The target is a CN hydrolase domain-containing protein from Acidobacteriota.

Target sequence: MNVYLSRWVCLGVEANLRRAVEESRQAVEAGATLVVFPEVFLTGYYRTLAPARARAAFARISEAHPGIVFAFGSFTEERRNRMTIWRGGGEVARYDKVHLFDPNDEPRIWEAGDRYAAVRTDGWSIGLLTCNDVRFPEQARALRLSARCDALLVVAWWPWRRDHVWRTLLRARAIENGLWVIGCCVAASEHPGERFAGAGNHVFDPHGEPVRTGDDRTYVLDPSRAGKVLVDPLESYRAIEEVQVFDAARVDATLLRKPVAARPSRPARIRRRVES

Starting minibinder: MVEELRRAYQEAKSEEEYDRAVEELRKRKAAEIYEKLRREDPEQIEEFGKYHPGLSKEELASMLANMLFMRAVLPELDKIQKEKKAGKGGKFS

This is the structural model for those sequences.
Amino acid sequence: MNVYLSRWVCLGVEANLRRAVEESRQAVEAGATLVVFPEVFLTGYYRTLAPARARAAFARISEAHPGIVFAFGSFTEERRNRMTIWRGGGEVARYDKVHLFDPNDEPRIWEAGDRYAAVRTDGWSIGLLTCNDVRFPEQARALRLSARCDALLVVAWWPWRRDHVWRTLLRARAIENGLWVIGCCVAASEHPGERFAGAGNHVFDPHGEPVRTGDDRTYVLDPSRAGKVLVDPLESYRAIEEVQVFDAARVDATLLRKPVAARPSRPARIRRRVES
Amino acid sequence: MVEELRRAYQEAKSEEEYDRAVEELRKRKAAEIYEKLRREDPEQIEEFGKYHPGLSKEELASMLANMLFMRAVLPELDKIQKEKKAGKGGKFS
Repeated sequence: MNVYLSRWVCLGVEANLRRAVEESRQAVEAGATLVVFPEVFLTGYYRTLAPARARAAFARISEAHPGIVFAFGSFTEERRNRMTIWRGGGEVARYDKVHLFDPNDEPRIWEAGDRYAAVRTDGWSIGLLTCNDVRFPEQARALRLSARCDALLVVAWWPWRRDHVWRTLLRARAIENGLWVIGCCVAASEHPGERFAGAGNHVFDPHGEPVRTGDDRTYVLDPSRAGKVLVDPLESYRAIEEVQVFDAARVDATLLRKPVAARPSRPARIRRRVES
Repeated sequence: MVEELRRAYQEAKSEEEYDRAVEELRKRKAAEIYEKLRREDPEQIEEFGKYHPGLSKEELASMLANMLFMRAVLPELDKIQKEKKAGKGGKFS
């Protein structure tokens, strides 16, 4: 899979709409089959854009490149931070950000989504995440186990001060789930106080090794790099909900007693318990 | 602020014209909120800065002012879109 990740500089809405058209053309000319833009790339957090205008632009770009899959980052629609996936002039998938970021007051701006989403395209199953979602390992795990994803796509607006968290969490989601992880982050914004690392685009293979690129935009996801994952959650996941807590200030005298006599033991049968 | 947003919707001849009117409203109202925060409520800027270390007071005030604008207008923007889908009220061509 040939992936293009935009190194997006967020400007005013009208300039962003024009640049999305031109960058999409350039990405397709570079041989991309999946083109990705970051979280809220048309407006940032503080501007607005009529959803019909965003959708018209996405449809027009997608129709102009009918064989290409577009992840147009996210935009505000129906009070959700909504990611939409497009092909051939039509929306083929959507994901509403579930894990809103409280420090930016996101719950006062958006309503949280109520489900995770994945999209199947060109032999890939791609789980969808937005920004702060990557802090929640249960989302990636659910996508691996329930949707049988082989890749994750994460779109973000991640500040420069926490860039090390962004990179580390993307890599961890790849390693712990045996997944390709594709992270696309805004590179810059014209808004005061919004600063980015500028090199926030990452691809990790299922072993957590970075995919090299010469331009920080174009990535080749070669399935032969995956091989056999050493520890695969599909094979070894256990749903343990019980947590036993011991108090180190309290000694359980029954644990300190020695057995008085050994009794002949039979091999115990392994029981599978189904409770709840 | 909500009344100005609604008036901009009624007067606009296209969605593009509406979006531009909302952006002009944002520039003006965010500037008013910015100055009010700095003059009258520096404690709110300081509290916001606990989540955004290393930013100047000016940067924090600008971000906070724009966030407060968005909080105020987004519910009405959503309401307008629902009315448009229902074919109610003014509409763009």

All structures and binding changes here are computed predictions, not measurements.

## Step 1

Problem: Binder Glu16 touches target Arg53 near target Glu14, and binder Arg26 lies against target Arg47. Is complex formation favoured or disfavoured by p.Glu16Tyr with p.Arg26Phe?

Solution: Strongly disfavoured, in the prediction. No reliable binding position emerges, so contacts cannot explain the loss. The starting design remains the parent sequence, the best so far and the basis for further mutations.

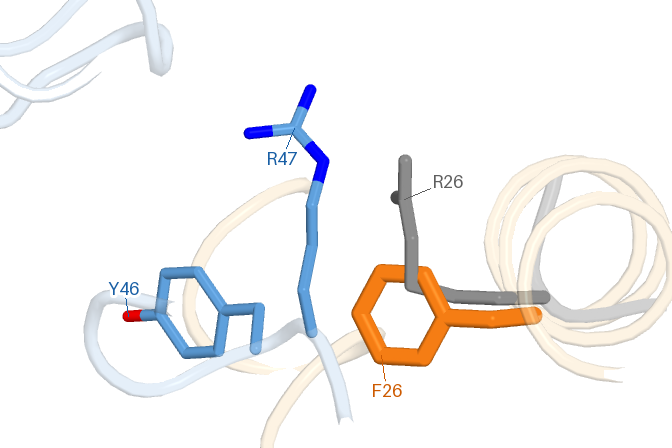
The p.Arg26Phe mutation is overlaid on the parent's pose, with the old side chain gray, the new one orange, and target Tyr46 and Arg47 blue. Throughout, dashed lines are the polar contacts of just the one model drawn; the text follows the consensus of the predictions, so the two can differ.

## Step 2

Problem: Binder Gly54, in a loop, grazes target Arg161, while binder Arg71, in helix 4, salt-bridges target Asp105. Do p.Gly54Met and p.Arg71Ile hurt binding?

Solution: Yes, predicted binding suffers. Met54 rests against target Arg161, but binder Pro53 loses its backbone hydrogen bond there. Ile71 touches target Arg108 and cannot form the salt bridge. Either polar loss could be responsible.

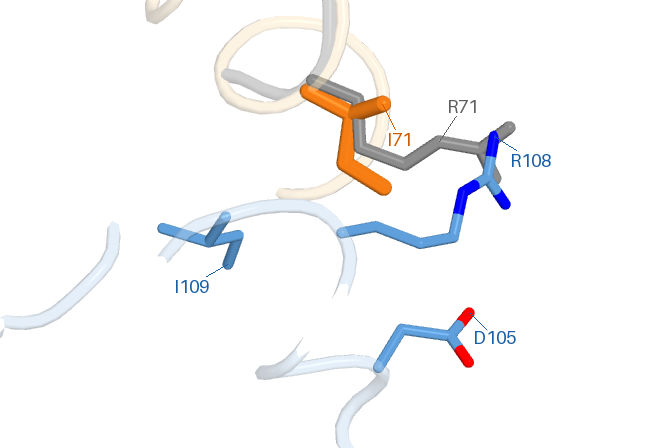
Target Asp105, Arg108 and Ile109 are shown with p.Arg71Ile.

## Step 3

Problem: Binder Glu15 contacts target Ala50 and Arg53, and binder Glu59 pairs with target Arg195. Keep or toss p.Glu15Gln with p.Glu59Arg?

Solution: Toss; predicted binding worsens sharply. The complex is too uncertain to read, though Arg59 plausibly turns attraction to target Arg195 into repulsion.

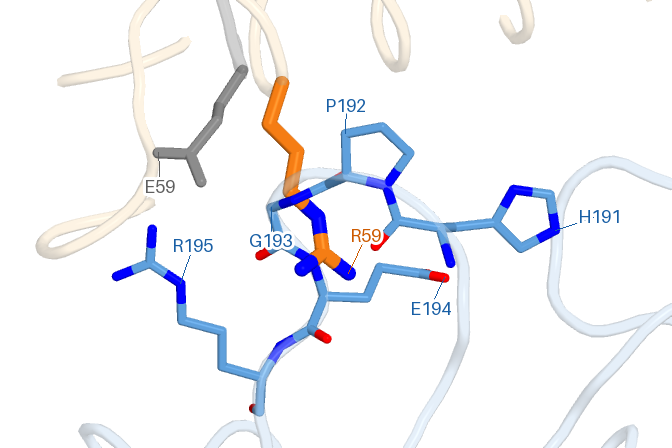
The p.Glu59Arg mutation is overlaid on the parent's pose beside target His191 through Arg195.

## Step 4

Problem: In binder helix 2, Glu15 meets target Ala50 and Arg53, and Glu23 salt-bridges target Arg47. Where does p.Glu15Val with p.Glu23Tyr land relative to the parent sequence?

Solution: Far below it in predicted binding, with no dependable placement. Removing two acids that face target arginines may be the cause.

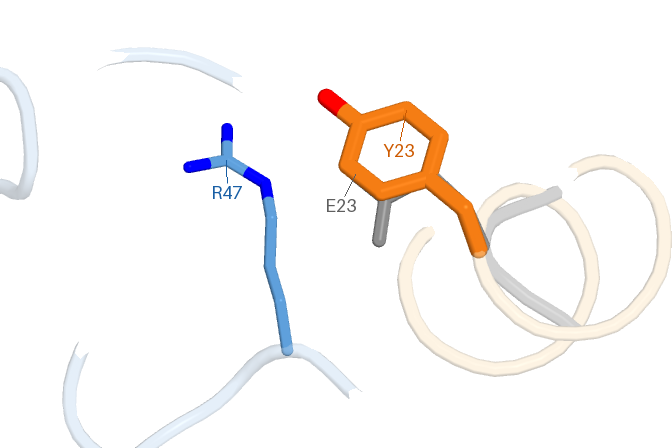
Target Arg47 appears with p.Glu23Tyr, superimposed on the parent's pose.

## Step 5

Problem: The backbone of binder Pro53 hydrogen-bonds to target Arg161, and binder Glu59 pairs with target Arg195. Does a variant carrying p.Pro53Asp and p.Glu59Trp hold on more tightly?

Solution: Seemingly not; its modelled grip loosens greatly, and its position is unresolved. Tryptophan cannot form the salt bridge, and losing proline may slacken the loop.

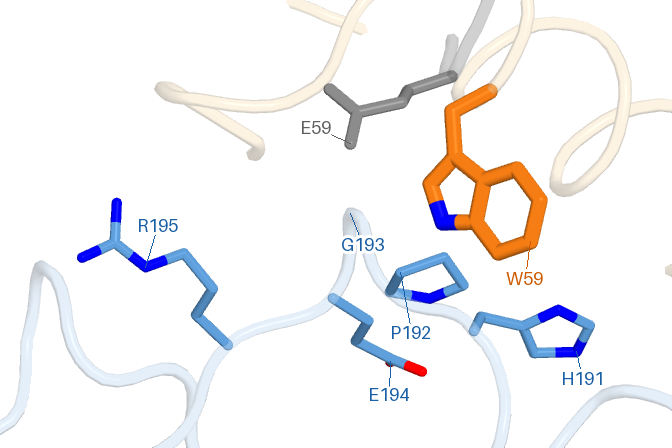
Target His191 through Arg195 are drawn beside p.Glu59Trp.

## Step 6

Problem: Binder Glu23 and Arg26 both touch target Arg47, one with opposite charge and one with like charge. Would p.Glu23Trp with p.Arg26Val make a stronger or weaker candidate?

Solution: Much weaker, the prediction suggests. Trp23 still touches target Arg47 without a salt bridge, and Val26 only brushes target Tyr46. Any relief of repulsion apparently fails to repay the lost attraction.

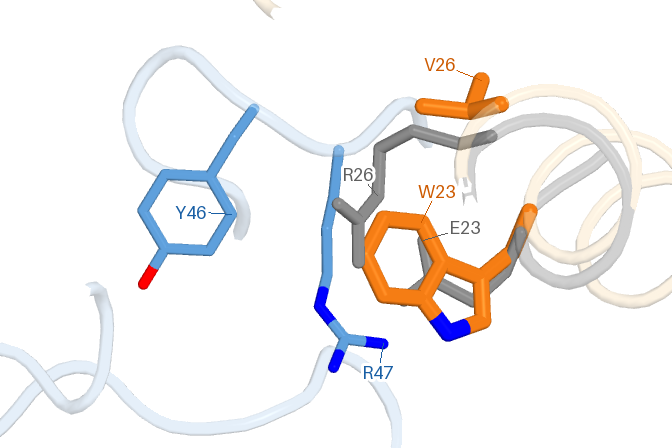
Target Tyr46 and Arg47 appear with p.Glu23Trp and p.Arg26Val.

## Step 7

Problem: Binder Glu16 lies against target Arg53 near target Glu14, and binder Lys85 salt-bridges target Glu78. Do p.Glu16Gln and p.Lys85Leu favour or disfavour complex formation?

Solution: They are predicted to disfavour it heavily, leaving no trustworthy contacts to inspect. Each removes a charge near an oppositely charged target residue, which may matter.

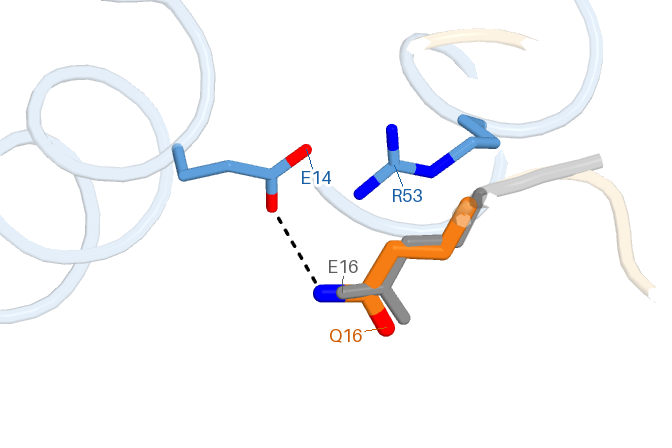
Target Glu14 and Arg53 are shown with p.Glu16Gln.

## Step 8

Problem: In binder helix 4, Ser62 grazes target Pro192 and Gln81 rests on target Pro51. Do p.Ser62Ala and p.Gln81Asp hurt binding?

Solution: No, they are predicted to help, and both enter the parent sequence. Ala62 has no lasting target contact, Asp81 still meets target Pro51, and binder Glu15 leaves target Ala50. These contacts do not explain the gain; alanine's preference for helices might contribute.

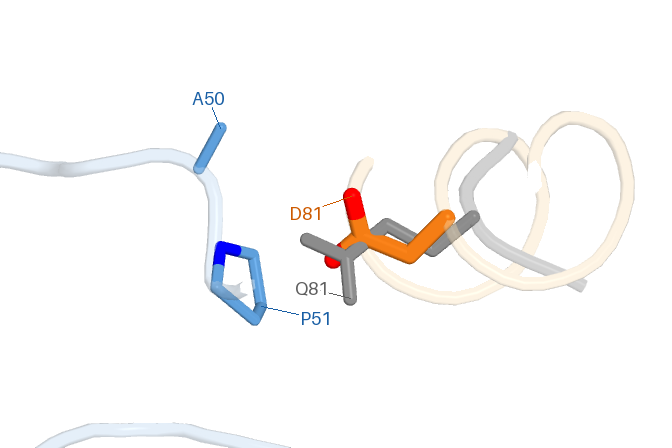
Target Ala50 and Pro51 appear beside p.Gln81Asp.

## Step 9

Problem: Binder Glu16, Glu23 and Leu55 contact target Arg53, Arg47 and Gly193, respectively. Keep or toss the combination of p.Glu16Ile, p.Glu23Lys and p.Leu55Met?

Solution: Toss; computed binding is far worse, and no convincing arrangement emerges. Lys23 facing positive target Arg47 is a likely problem, though its effect is not isolated.

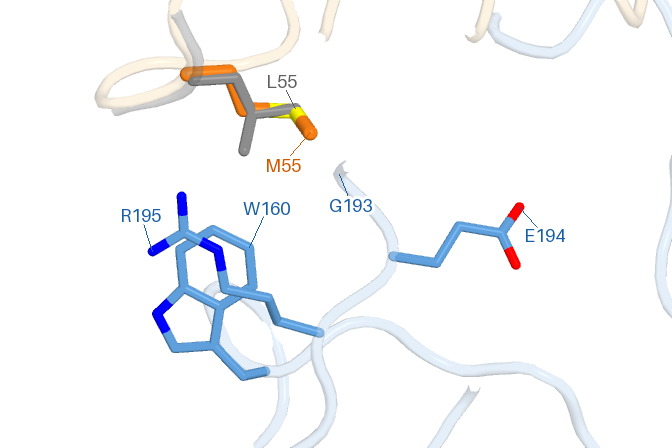
The p.Leu55Met mutation is overlaid on the parent's pose near target Trp160 and Gly193 through Arg195.

## Step 10

Problem: Binder Glu15 touches target Arg53, and binder Leu77 sits against target Thr48. Where does p.Glu15Asp with p.Leu77Asn land relative to the parent sequence?

Solution: Above it in predicted binding, so both carry forward. Asp15 meets target Ala50 and Arg53, while Asn77 scarcely reaches target Thr48. Binder Arg26 and Pro75 gain contacts with target Tyr46 and Arg79, respectively. The shorter acid may fit better while preserving the charge.

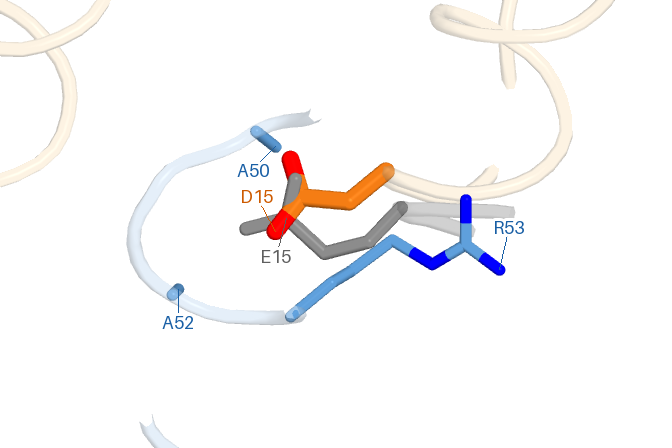
Target Ala50, Ala52 and Arg53 are drawn with p.Glu15Asp.

## Step 11

Problem: In binder helix 4, Met67 touches target Asn104 and Asp105, and Arg71 salt-bridges the latter. Do p.Met67Ala and p.Arg71Lys tighten the hold?

Solution: Seemingly not; the predicted grip loosens. Ala67 loses steady contact, and Lys71 misses the salt bridge while staying near positive target Arg108. Side-chain reach probably matters as well as charge.

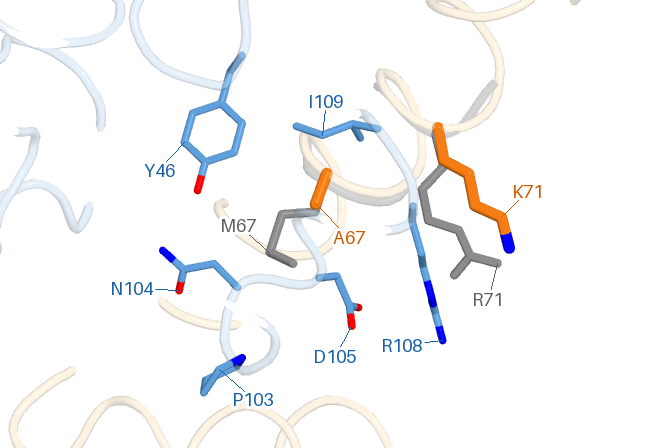
Both p.Met67Ala and p.Arg71Lys appear with target residues including Asn104, Asp105 and Arg108.

## Step 12

Problem: Binder Glu23 pairs with target Arg47, and binder Leu74 nestles against target Thr76 and Ile109. Would p.Glu23Gln with p.Leu74Phe make a stronger or weaker candidate?

Solution: Far weaker, by prediction, with no reliable binding geometry. Glutamine gives up the charge, and phenylalanine may crowd its site.

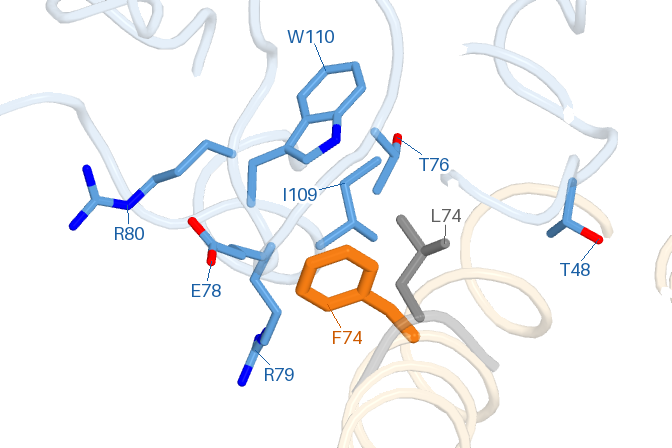
The p.Leu74Phe mutation is superimposed on the parent's pose among target residues including Thr76, Arg79 and Ile109.

## Step 13

Problem: Binder Glu16 sits by target Glu14 and Arg53, while Phe48, in binder helix 3, skims target Pro103. Is complex formation favoured or disfavoured by p.Glu16Arg with p.Phe48Thr?

Solution: Disfavoured, as modelled. Arg16 gains a salt bridge to target Glu14 but lies against positive target Arg53, and Thr48 makes no steady contact. Repulsion, or losing an aromatic ring within the binder, may outweigh the new pairing.

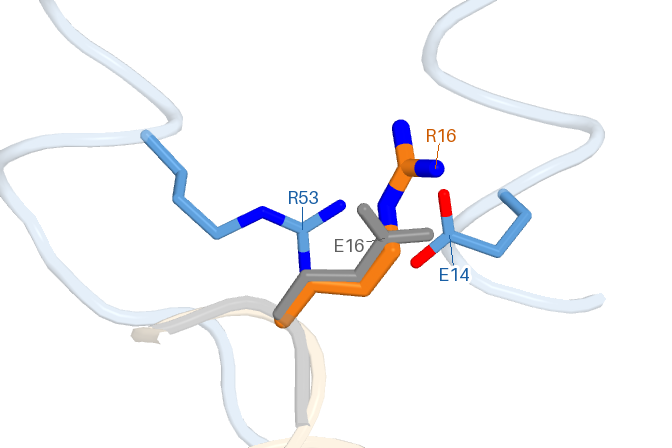
Target Glu14 and Arg53 are shown with p.Glu16Arg.

## Step 14

Problem: Binder Tyr51 touches target Pro103 and makes a backbone hydrogen bond to target Arg162; binder Asn66 meets target Tyr46. Do p.Tyr51Asn and p.Asn66Glu hurt binding?

Solution: Yes, computed binding declines. Both new residues keep their packing partners, but the hydrogen bond disappears and binder Met63 leaves target Gly193, suggesting a poorer fit.

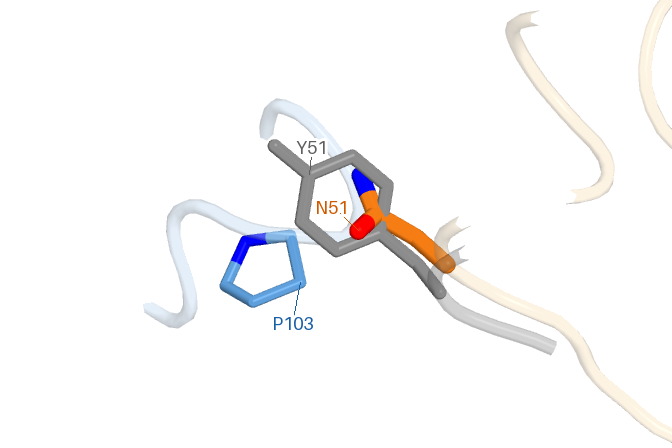
Target Pro103 appears beside p.Tyr51Asn.

## Step 15

Problem: Binder Glu23, Glu59 and Arg71 salt-bridge target Arg47, Arg195 and Asp105, respectively. Keep or toss p.Glu23Gln, p.Glu59Leu and p.Arg71Met together?

Solution: Toss; predicted binding falls steeply. Gln23 hydrogen-bonds to the backbone of target Thr48, Leu59 hardly reaches the target, and Met71 touches target Arg108 and Ile109. These contacts seem poor substitutes for the lost bridges.

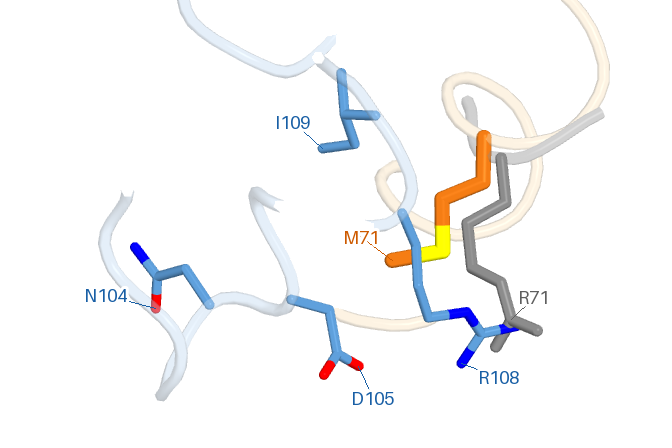
Target Asn104, Asp105, Arg108 and Ile109 are drawn with p.Arg71Met.

## Step 16

Problem: Binder Met67 contacts target Asn104 and Asp105, binder Leu74 meets target Thr76 and Ile109, and binder Asn77 grazes target Thr48. Where does a variant with p.Met67Ile, p.Leu74Val and p.Asn77Leu land relative to the parent sequence?

Solution: Above it in predicted binding, and it becomes the parent sequence. Ile67 retains target Asn104, Val74 retains target Ile109, and the restored Leu77 regains target Thr48. Binder Met70 adds target Tyr45 and Ile109, although binder Lys85 loses its salt bridge. Compact branched side chains may let helix 4 settle better.

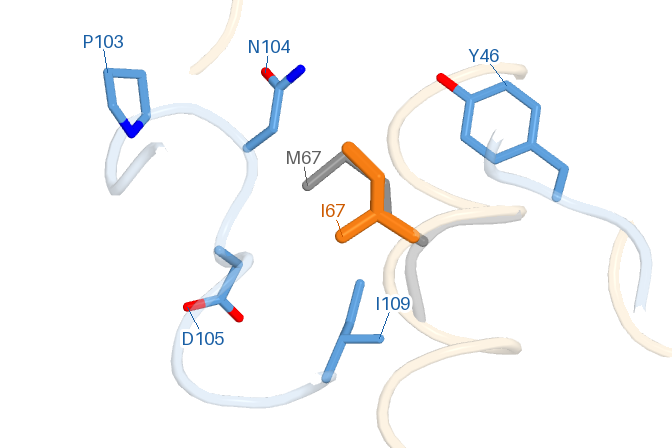
Target Tyr46, Pro103 through Asp105, and Ile109 appear with p.Met67Ile.

## Step 17

Problem: Binder Ile67 touches target Asn104, and binder Asp78 lies against target Glu78 and Arg79. Does a variant with p.Ile67Leu and p.Asp78Gln hold on more tightly?

Solution: Seemingly not; its computed grip loosens. Leu67 shifts to target Tyr46, Gln78 hydrogen-bonds to target Arg79, and binder Lys85 recovers its bridge. Losing contact from binder position 67 to target Asn104, and from binder Met70 to target Tyr45, may outweigh those gains.

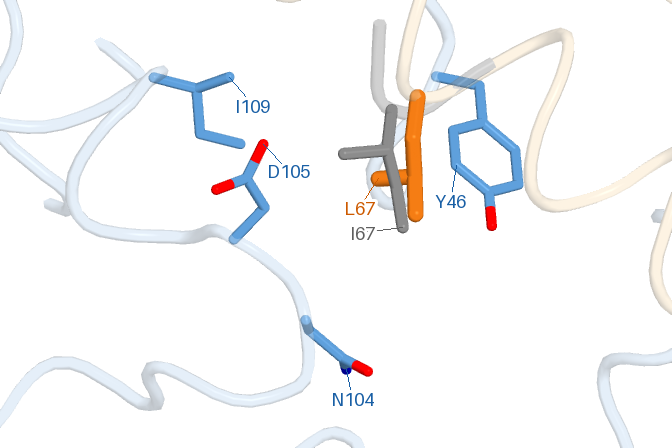
Target Tyr46, Asn104, Asp105 and Ile109 are shown with p.Ile67Leu.

## What the predictions favour

The best design comes from step 16 and is predicted to bind far better than the start. It carries p.Glu15Asp, p.Ser62Ala, p.Met67Ile, p.Leu74Val and p.Gln81Asp.

Final sequence: MVEELRRAYQEAKSDEEYDRAVEELRKRKAAEIYEKLRREDPEQIEEFGKYHPGLSKEELAAMLANILFMRAVVPELDKIDKEKKAGKGGKFS

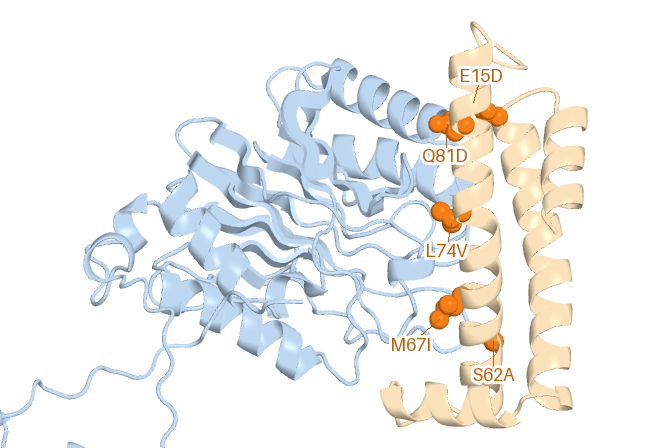
The final complex shows the target in pale blue, the binder in pale orange, and side chains that differ from the start as orange spheres.

Because mutations always come in groups here, individual preferences are inferences. The predictions favour acids at binder positions 15, 16 and 19 around target Arg53, although position 19 is never varied. They also favour salt bridges from binder Glu23, Glu59 and Arg71 to target Arg47, Arg195 and Asp105, respectively.

Along helix 4, they favour moderately sized hydrophobic residues: binder Ile67 against target Asn104, and binder Met70, Val74 and Leu77 across target Tyr45, Tyr46, Thr48 and Ile109. Position 77 also tolerates asparagine, and binder Ala62 and Asp81 help as a pair. Binder Tyr51, His52 and Pro53 supply hydrogen bonds that seem worth preserving.

The changes to avoid are those that neutralise or reverse binder Glu16, Glu23 or Glu59, or replace binder Arg71, even with lysine. Every variant that does so is predicted to bind worse.